# Designing a minibinder for a DUF2124 domain protein

The target is a DUF2124 domain-containing protein from Methanobrevibacter.

Target sequence: MEDVSEFKGINGQLVSFKNEVEGADKITFIGSPGVCTPFAELLSYAVRNKENHFIPLLDIDDAHQFEFKPYGMVLKDEVSNPRDADVVVLLGGLTMPKYEVAFDDLNALIGDVLKEDGKIVGVCFMDMFAKAGWLDKVDFDSVIDASILGVVKK

Starting binder sequence: LEEKMKELEKEVEKMNIPERFDKLDIAIEEALKAMESGKLSDKEFKEYMKYLEGIAKLVEKTLKEQ

In silico complex, binder last:
């Protein structure tokens, strides 16, 4: 994957994300609960006009939909159907060793969630996907990697 | 971390929008580095998760003021 554009910090990441998913109607986030949830809330806020779901780790049966409230995005209490997504968003917190995510299980989950011809978008900080060796194991269409200087990889 | 969050809230309140994002970006990276380190207890890790939630709320507030 090569760097194709630059941005700065969390604000630039949110703008870049909005652009990367512009054509999508349904987005499903996959991330670690607690670590990734605050960022999924911000990302879904940026595209709050779209249908947004969150899968905690690899548990597809515990998916919940984001609902827009005046005070921000909130996960609904009821379990939702995260399948047939136009975009699957993988959040960088998944790469932390404590979660022990296996690539075969992850790629099977992505295949179950993502509709045919859908896109896989990574969103992380501090080059987390590259550091964990995920760029060669997951077929990312793009990675939005934020730091004090952020880049979009394709 | 509760005290660190209160100090962060106080500091960003006095800043213009670009300065707030700069400060919040540093706070995000510092928190994520600590959580990535593998050196935190389960209790400490949960405290950092709450800190990240607080940072995210400040980011959202800043976005709404932008």
């Amino acid at each position: 994957m090569e760097d194709v554009s630059e941005f700065k910090g969390i604000n630039g990441q949110l703008v870049s994300f909005k652009n990367e998913v512009e054509g999508a109607d349904k987005i499903t986030f996959i991330g670690s609960p607690g670590v990734c949830t605050p960022f999924a809330e911000l990302l879904s806020y940026a595209v709050r006009n779209k249908e947004n779901h969150f899968i905690p780790l690899l548990d597809i049966d515990d998916a919940h939909q984001f609902e827009f409230k005046p005070y921000g995005m909130v996960l609904k209490d009821e379990v939702s159907n995260p399948r047939d997504a136009d975009v699957v968003v993988l959040l960088g917190g998944l790469t932390m060793p404590k979660y022990e995510v296996a690539f075969d299980d992850l790629n099977a989950l992505i295949g179950d969630v993502l509709k045919e011809d859908g896109k896989i978008v990574g969103v992380c900080f501090m080059d987390m996907f590259a550091k964990a060796g995920w760029l060669d194991k997951v077929d990312f269409d793009s990675v939005i990697d934020a730091s004090i200087l952020g880049v979009v990889k394709k | 971390l509760e005290e660190k969050m209160k100090e962060l809230e106080k500091e960003v309140e006095k800043m213009n929008i670009p300065e707030r994002f700069d400060k919040l970006d540093i706070a995000i990276e510092e928190a994520l580095k600590a959580m990535e380190s593998g050196k935190l207890s389960d209790k400490e890790f949960k405290e950092y998760m709450k800190y990240l939630e607080g940072i995210a709320k400040l980011v959202e507030k800043t976005l709404k003021e932008q």

All structures and binding effects described here are predicted by computation, and none has been measured.

## F21->Y and E53->W

F21, on binder helix 2, rests against target N11. E53, on helix 3, touches target P38 and lies near the like charge of target E41. With both changed, computed binding falls sharply, and the starting design remains the running best. The variant cannot be placed reliably on the target, so there are no contacts to interpret. Added bulk at either site could be responsible.

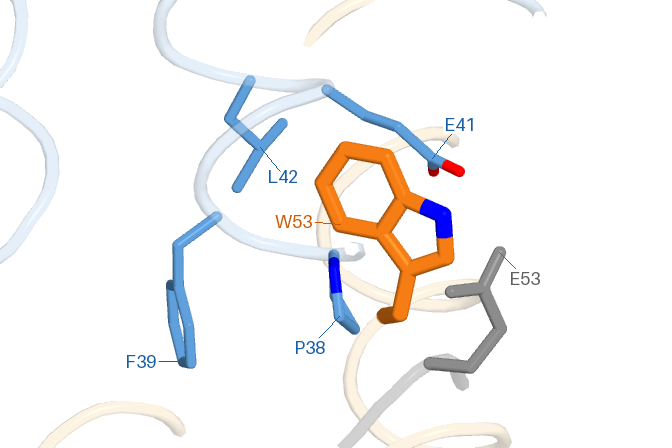
E53->W, laid onto the starting pose near target P38, F39, E41 and L42, with the old side chain gray, the new one orange and target residues blue. Throughout, dashed lines are the polar contacts of just the one model drawn; the description keeps to bonds found in a majority of the models.

## E29->V and L63->N

E29, on binder helix 2, lies against target M126 and S147 and hydrogen-bonds to the backbone of I148. L63, on helix 3, meets target L14. This design ranks far lower and is dropped. It too has no dependable pose. Putting a polar amide against a leucine may be costly, but the two changes cannot be separated.

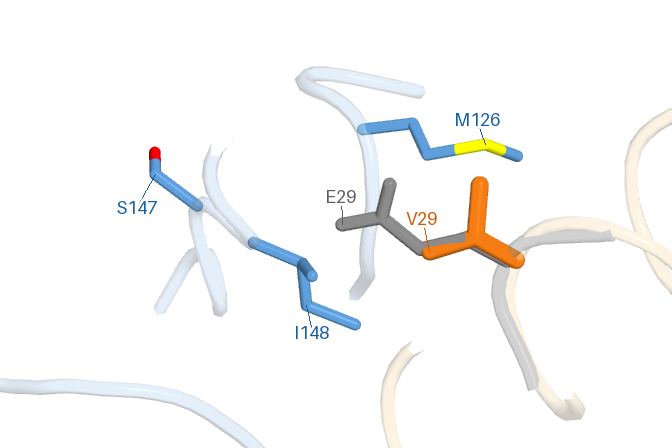
E29->V beside target M126, S147 and I148.

## E53->H and K64->Q

Both changes are on binder helix 3. E53 sits by target P38 and E41, while K64 touches target Y45 and hydrogen-bonds to the backbone of P70. Computed binding goes up, and this design becomes the running best. H53 keeps the P38 contact and forms a hydrogen bond to E41, whereas Q64 only grazes Y45 and P70. Replacing repulsion between carboxylates with a hydrogen bond is a likely reason, though neither change is tested alone.

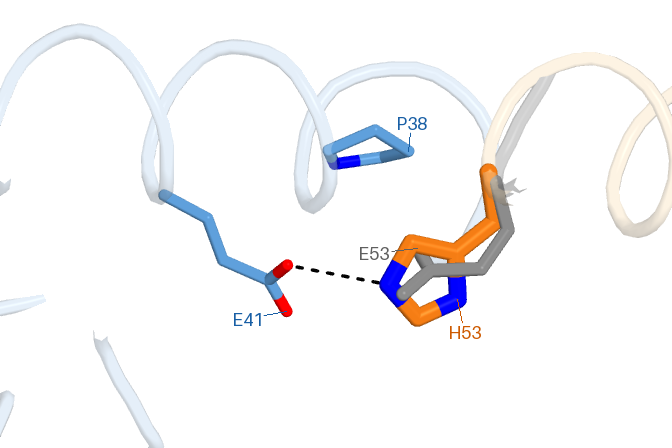
E53->H with target P38 and E41.

## L32->Y and H53->E

L32, on binder helix 2, nestles among target F39, F125, M126 and M128. H53 touches target P38 and bonds to E41. The result is expected to be a much weaker binder and is not kept. Y32 retains the leucine's partners, reaches target M96 and V35, and hydrogen-bonds to the V35 backbone. Binder E36 also gains a salt bridge to target K131. The restored E53, however, loses the E41 bond and hardly meets P38. That loss may combine with the cost of fitting a large, polar-tipped ring into a hydrophobic site.

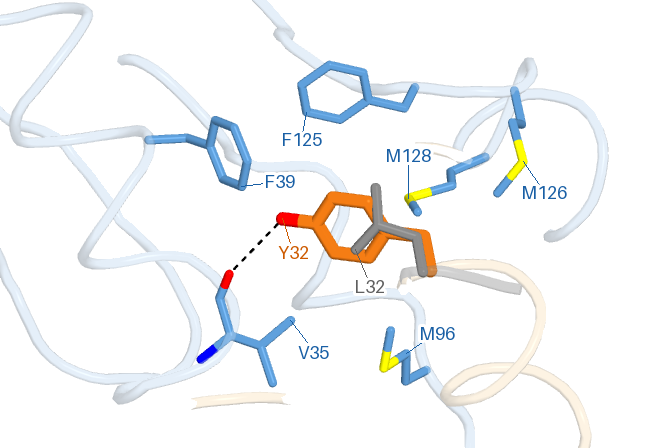
L32->Y among target V35, F39, M96, F125, M126 and M128.

## I28->L and K33->Y

On binder helix 2, I28 contacts target I10, F39 and F125, and K33 lies along target M126. The pair is predicted to destabilize the complex greatly and is discarded. Both new residues keep the old partners, but binder L32 loses target M126, and binder E36 loses M96 and M128. Different branching at 28 or a rigid ring at 33 may disturb how the rest of the helix seats.

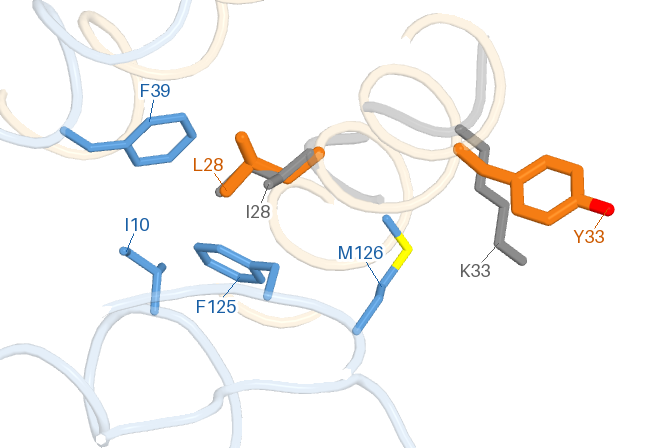
I28->L and K33->Y against target I10, F39, F125 and M126.

## F45->Q

F45, on binder helix 3, covers target V35, M96 and K98. Glutamine here is inferior by the score, so phenylalanine stays. Q45 loses V35 and only brushes M96 and K98. Because this is a single change, it points directly to position 45: a broad nonpolar ring probably covers this patch better than a flexible amide.

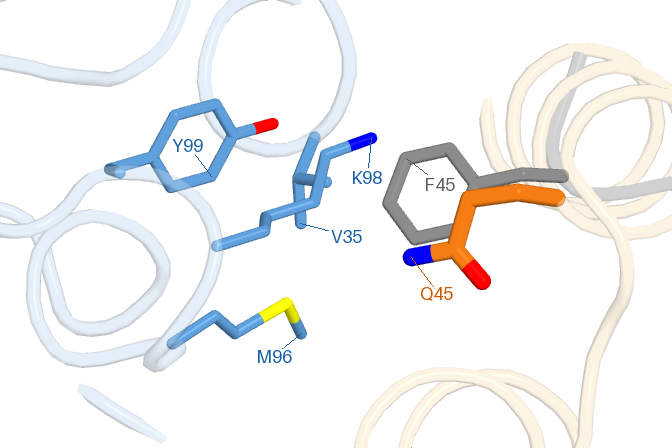
F45->Q near target V35, M96, K98 and Y99.

## M49->E and Y51->F

On binder helix 3, M49 touches target G34 and V35, while Y51 has no lasting contact with the target. The design ranks higher and takes over as the running best, carrying E49 and F51 forward with H53 and Q64. E49 keeps only G34, F51 remains out of contact, and binder I26 now reaches target I148. These contacts do not readily explain the gain, which might come from a shift in the binder's own packing.

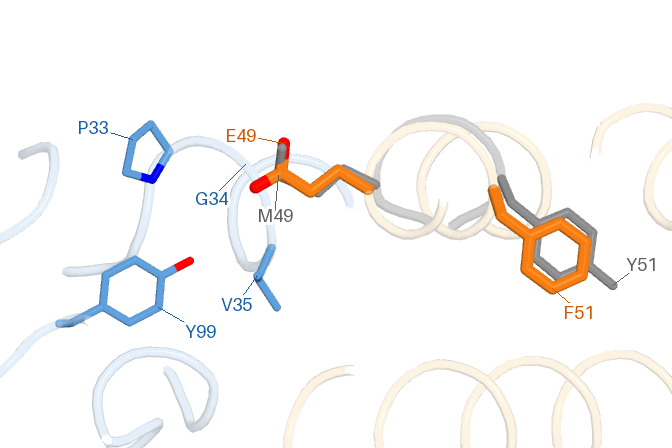
M49->E and Y51->F, with target P33, G34, V35 and Y99.

## E29->N and L52->F

E29, on binder helix 2, touches target M126 and I148 and bonds to the I148 backbone. L52, on helix 3, fits against target V35 and F39. Computed binding drops steeply, leaving the running best unchanged. N29 keeps its neighbours but loses the hydrogen bond, and F52 trades V35 and F39 for P38. Binder I28, L32 and M35 also lose target F39, M126 and M96, respectively. The larger ring may wedge the surfaces apart, although N29 could contribute.

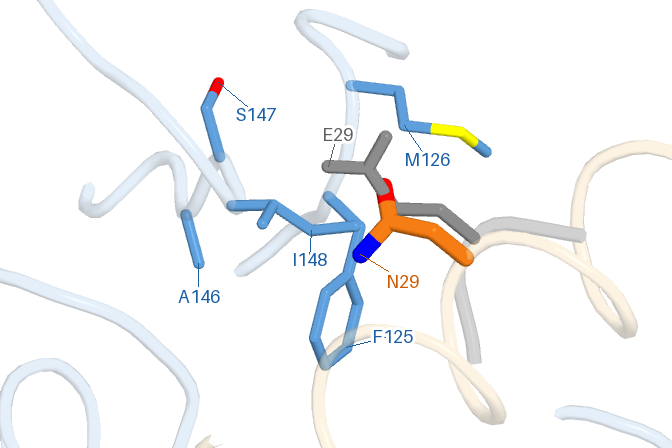
E29->N beside target F125, M126, A146, S147 and I148.

## E60->F

E60, on binder helix 3, hydrogen-bonds to the backbone of target G72. Phenylalanine is predicted to stabilize the complex and joins the running best. F60 gives up that bond and settles against target Y45, Y71 and G72. Binder Q64 gains a hydrogen bond to the backbone of target P70, while binder M35 loses target V35. A nonpolar side chain probably suits this tyrosine-lined site better than a carboxylate, which is costly to remove from water.

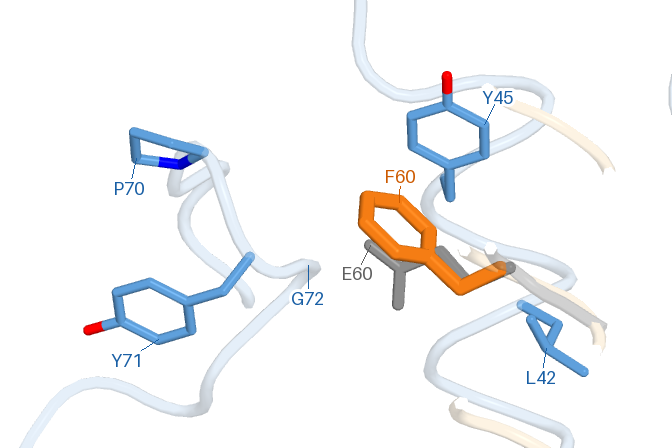
E60->F with target L42, Y45, P70, Y71 and G72.

## F21->T and D25->M

On binder helix 2, F21 meets target N11, and D25 sits against target G9 while bonding to the backbone of I10. This design is far inferior by the score and is set aside. T21 scarcely reaches N11. M25 keeps G9 and extends to target F125, A146 and S147, but cannot make the backbone bond. Binder I28 loses target I10, L32 loses M128, and H53 loses its bond to E41. The methionine's wider reach seems not to offset these losses, which either change could cause.

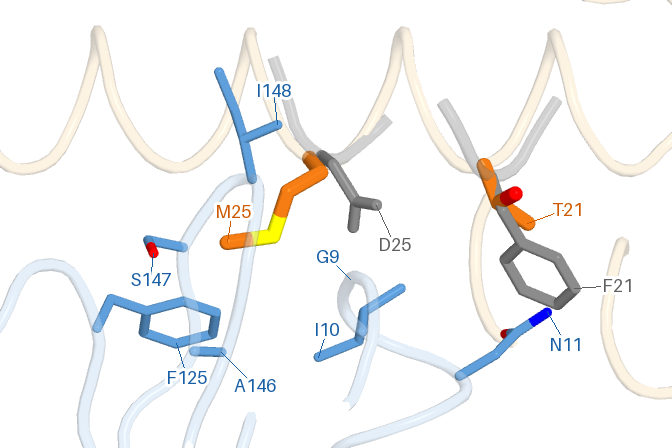
D25->M and F21->T near target G9, I10, N11, F125, A146, S147 and I148.

## V59->Y

V59, on binder helix 3, fits against target I10 and L42. Tyrosine makes this a much weaker predicted binder, and valine is retained. Y59 keeps both partners and hydrogen-bonds to the backbone of target N11, while binder E36 pairs with target K131. Yet binder E29 loses its bond to target I148, and binder M35 and E36 both leave target M96. The ring is probably too large for the site and displaces helix 2.

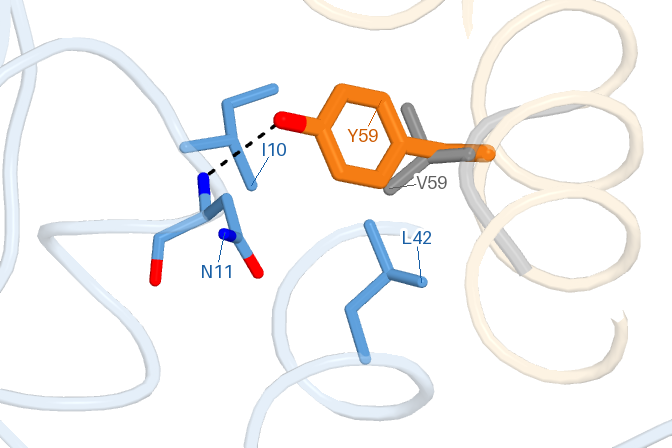
V59->Y against target I10, N11 and L42.

## D25->S

D25, on binder helix 2, touches target G9 and bonds to the I10 backbone. With serine, computed binding is essentially unchanged, and the running best keeps D25. S25 preserves the hydrogen bond, although the G9 contact disappears and binder L32 loses target M128. This suggests that a small hydrogen-bonding group is enough here, with or without a charge.

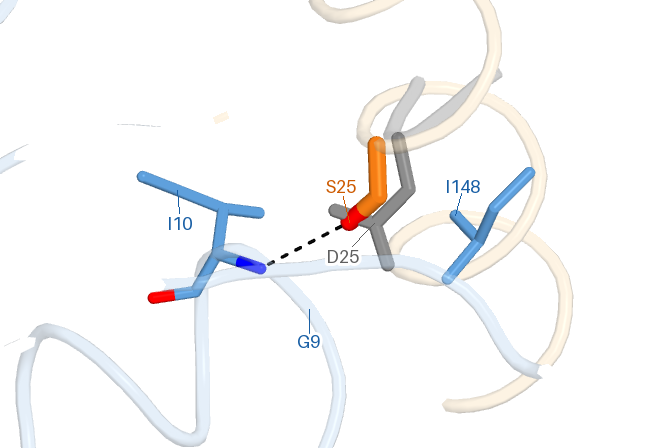
D25->S beside target G9, I10 and I148.

## M35->L and E36->Y

On binder helix 2, M35 touches target M96, and E36 lies across target M96 and M128. The design ranks about level with the running best and is not adopted. L35 moves to target V35. Y36 keeps both methionines and hydrogen-bonds to the backbone of target G92 and G93, while binder L32 regains target F39. The new bonds may merely repay the cost of taking polar groups out of water.

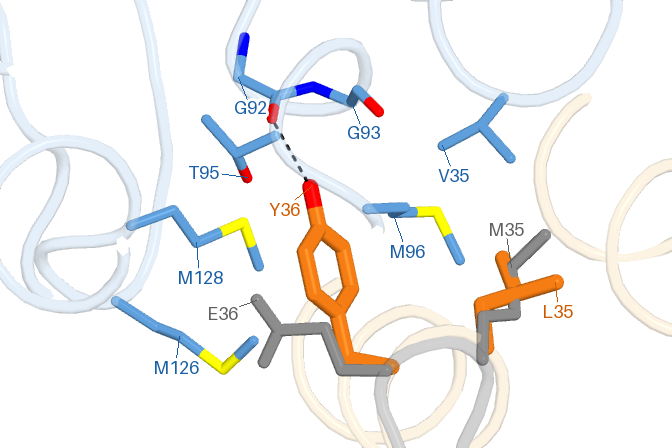
E36->Y and M35->L among target V35, G92, G93, T95, M96, M126 and M128.

## F21->L and L52->F

F21, on binder helix 2, contacts target N11, and L52, on helix 3, contacts target V35 and F39. This combination ranks much lower and is dropped. L21 still meets N11, while F52 keeps F39 but exchanges V35 for P38. Some nonpolar contacts appear elsewhere, yet binder L32 loses target M128, E36 loses M96, and H53 loses its bond to E41. Both designs with F52 fare badly and lose its position's V35 contact, which suggests crowding, though each includes another change.

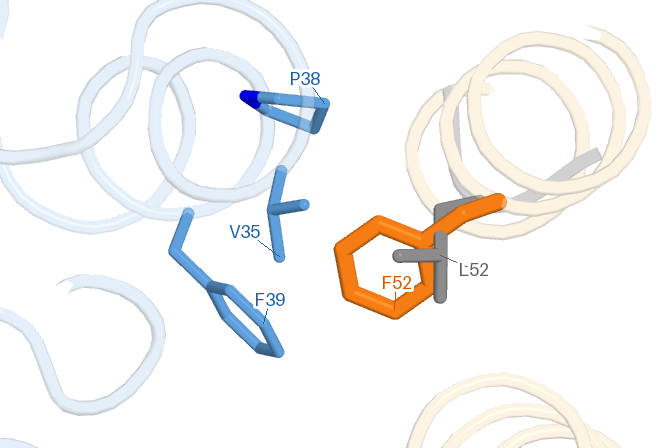
L52->F with target V35, P38 and F39.

## E36->M and F60->L

E36, on binder helix 2, touches target M96 and M128. F60, on helix 3, lies against target Y45, Y71 and G72. Predicted binding holds about steady, so the running best stands. M36 keeps only M128, L60 keeps only Y45, and binder M35 loses target M96. Position 60 may need nonpolar character more than an aromatic ring, unless the two changes offset each other.

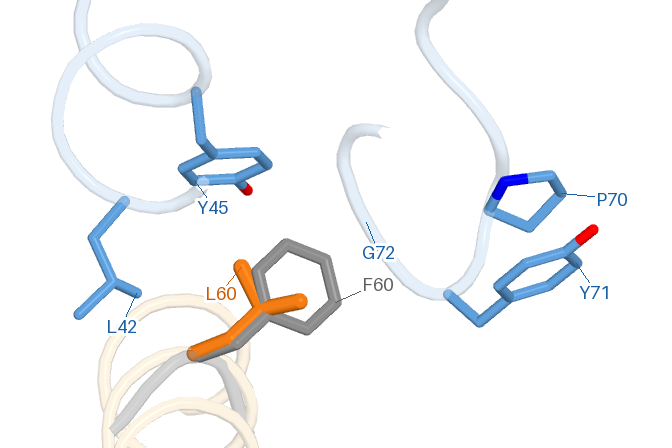
F60->L near target L42, Y45, P70, Y71 and G72.

## F45->L and A56->L

On binder helix 3, F45 covers target V35, M96 and K98, and A56 sits close to target P38 and L42. Computed binding goes down, and neither change is kept. L45 only skims K98. L56 adds target F39 and binder F60 reaches L42, but binder E36 loses target M96 and H53 loses its bond to E41. As with glutamine, losing the ring at 45 leaves its patch uncovered and could account for the decline, so the effect of L56 remains uncertain.

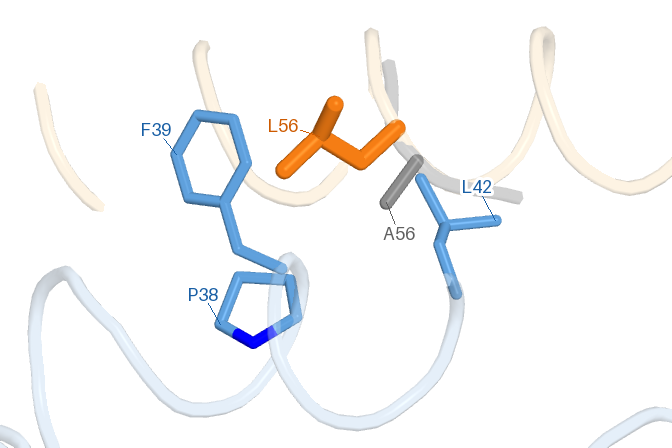
A56->L against target P38, F39 and L42.

## L32->R and F45->A

L32, on binder helix 2, contacts target F125, M126 and M128, while F45, on helix 3, contacts target V35, M96 and K98. The complex is predicted to be far less stable, and the design is discarded. R32 retains only F125, and A45 has no persistent contact. Binder E29 and H53 lose their hydrogen bonds, and M35 leaves target M96. Bringing a charge to one hydrophobic patch while uncovering its neighbour probably loosens the whole interface.

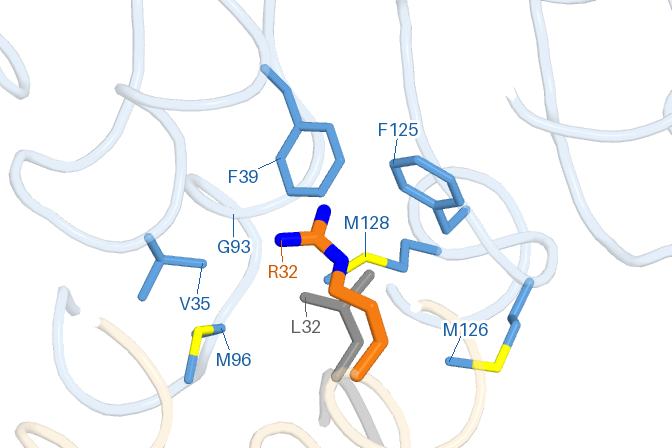
L32->R among target V35, F39, G93, M96, F125, M126 and M128.

## E29->I

E29, on binder helix 2, lies against target M126, S147 and I148 and bonds to the I148 backbone. Isoleucine is neither superior nor inferior by the score, and E29 stays. I29 keeps M126 and I148 but loses S147 and the hydrogen bond. That bond thus appears replaceable by nonpolar contact. The steep declines with V29 and N29 may reflect their smaller size or the changes that accompanied them.

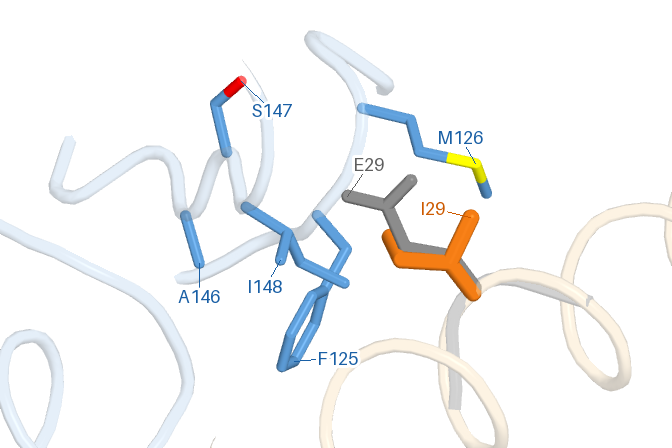
E29->I beside target F125, M126, A146, S147 and I148.

## The resulting binder

The best design overall carries M49->E, Y51->F, E53->H, E60->F and K64->Q, all on helix 3. It ranks far higher than the starting design, and its interface is predicted with confidence.

Final binder sequence: LEEKMKELEKEVEKMNIPERFDKLDIAIEEALKAMESGKLSDKEFKEYEKFLHGIAKLVFKTLQEQ

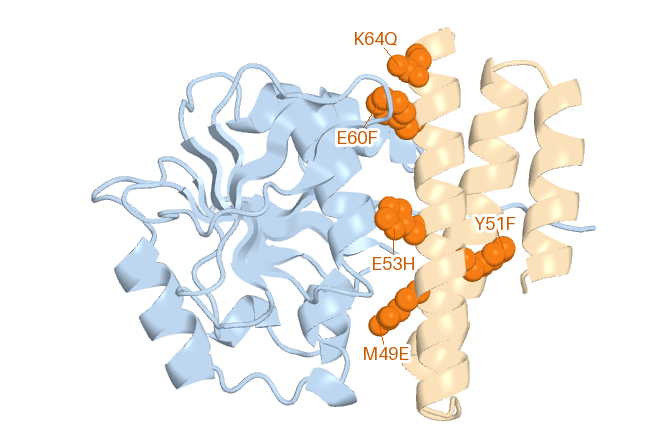
The whole final complex, with the target pale blue, the binder pale orange and side chains that differ from the start shown as orange spheres.

## What this target wants from a binder

The predictions favor a closely fitted nonpolar core. Binder I28 and L32 meet the target surface formed by I10, F39, F125, M126 and M128, while binder L52, A56 and V59 follow target V35, P38, F39, L42 and I10. Moderate or small aliphatic side chains appear to suit these sites. Tyrosine at 59 is clearly disfavored. Aromatic rings at 32 or 52 and arginine at 32 also look worth avoiding, though that evidence comes from paired changes.

Around this core, the predictions favor phenylalanine at binder 45, over target V35, M96 and K98, and a nonpolar residue at 60, against target Y45. They favor a hydrogen-bonding partner such as histidine at 53 over an acid facing target E41, and a small polar residue at 25 that can bond to the target I10 backbone. Binder F21 is prudently kept, since every design replacing it ranks far lower, although it is never changed alone. Binder positions 29, 35 and 36 allow some variety. Throughout, an added contact or hydrogen bond is no guarantee of better computed binding, especially when the side chain making it disturbs the fit of its neighbours.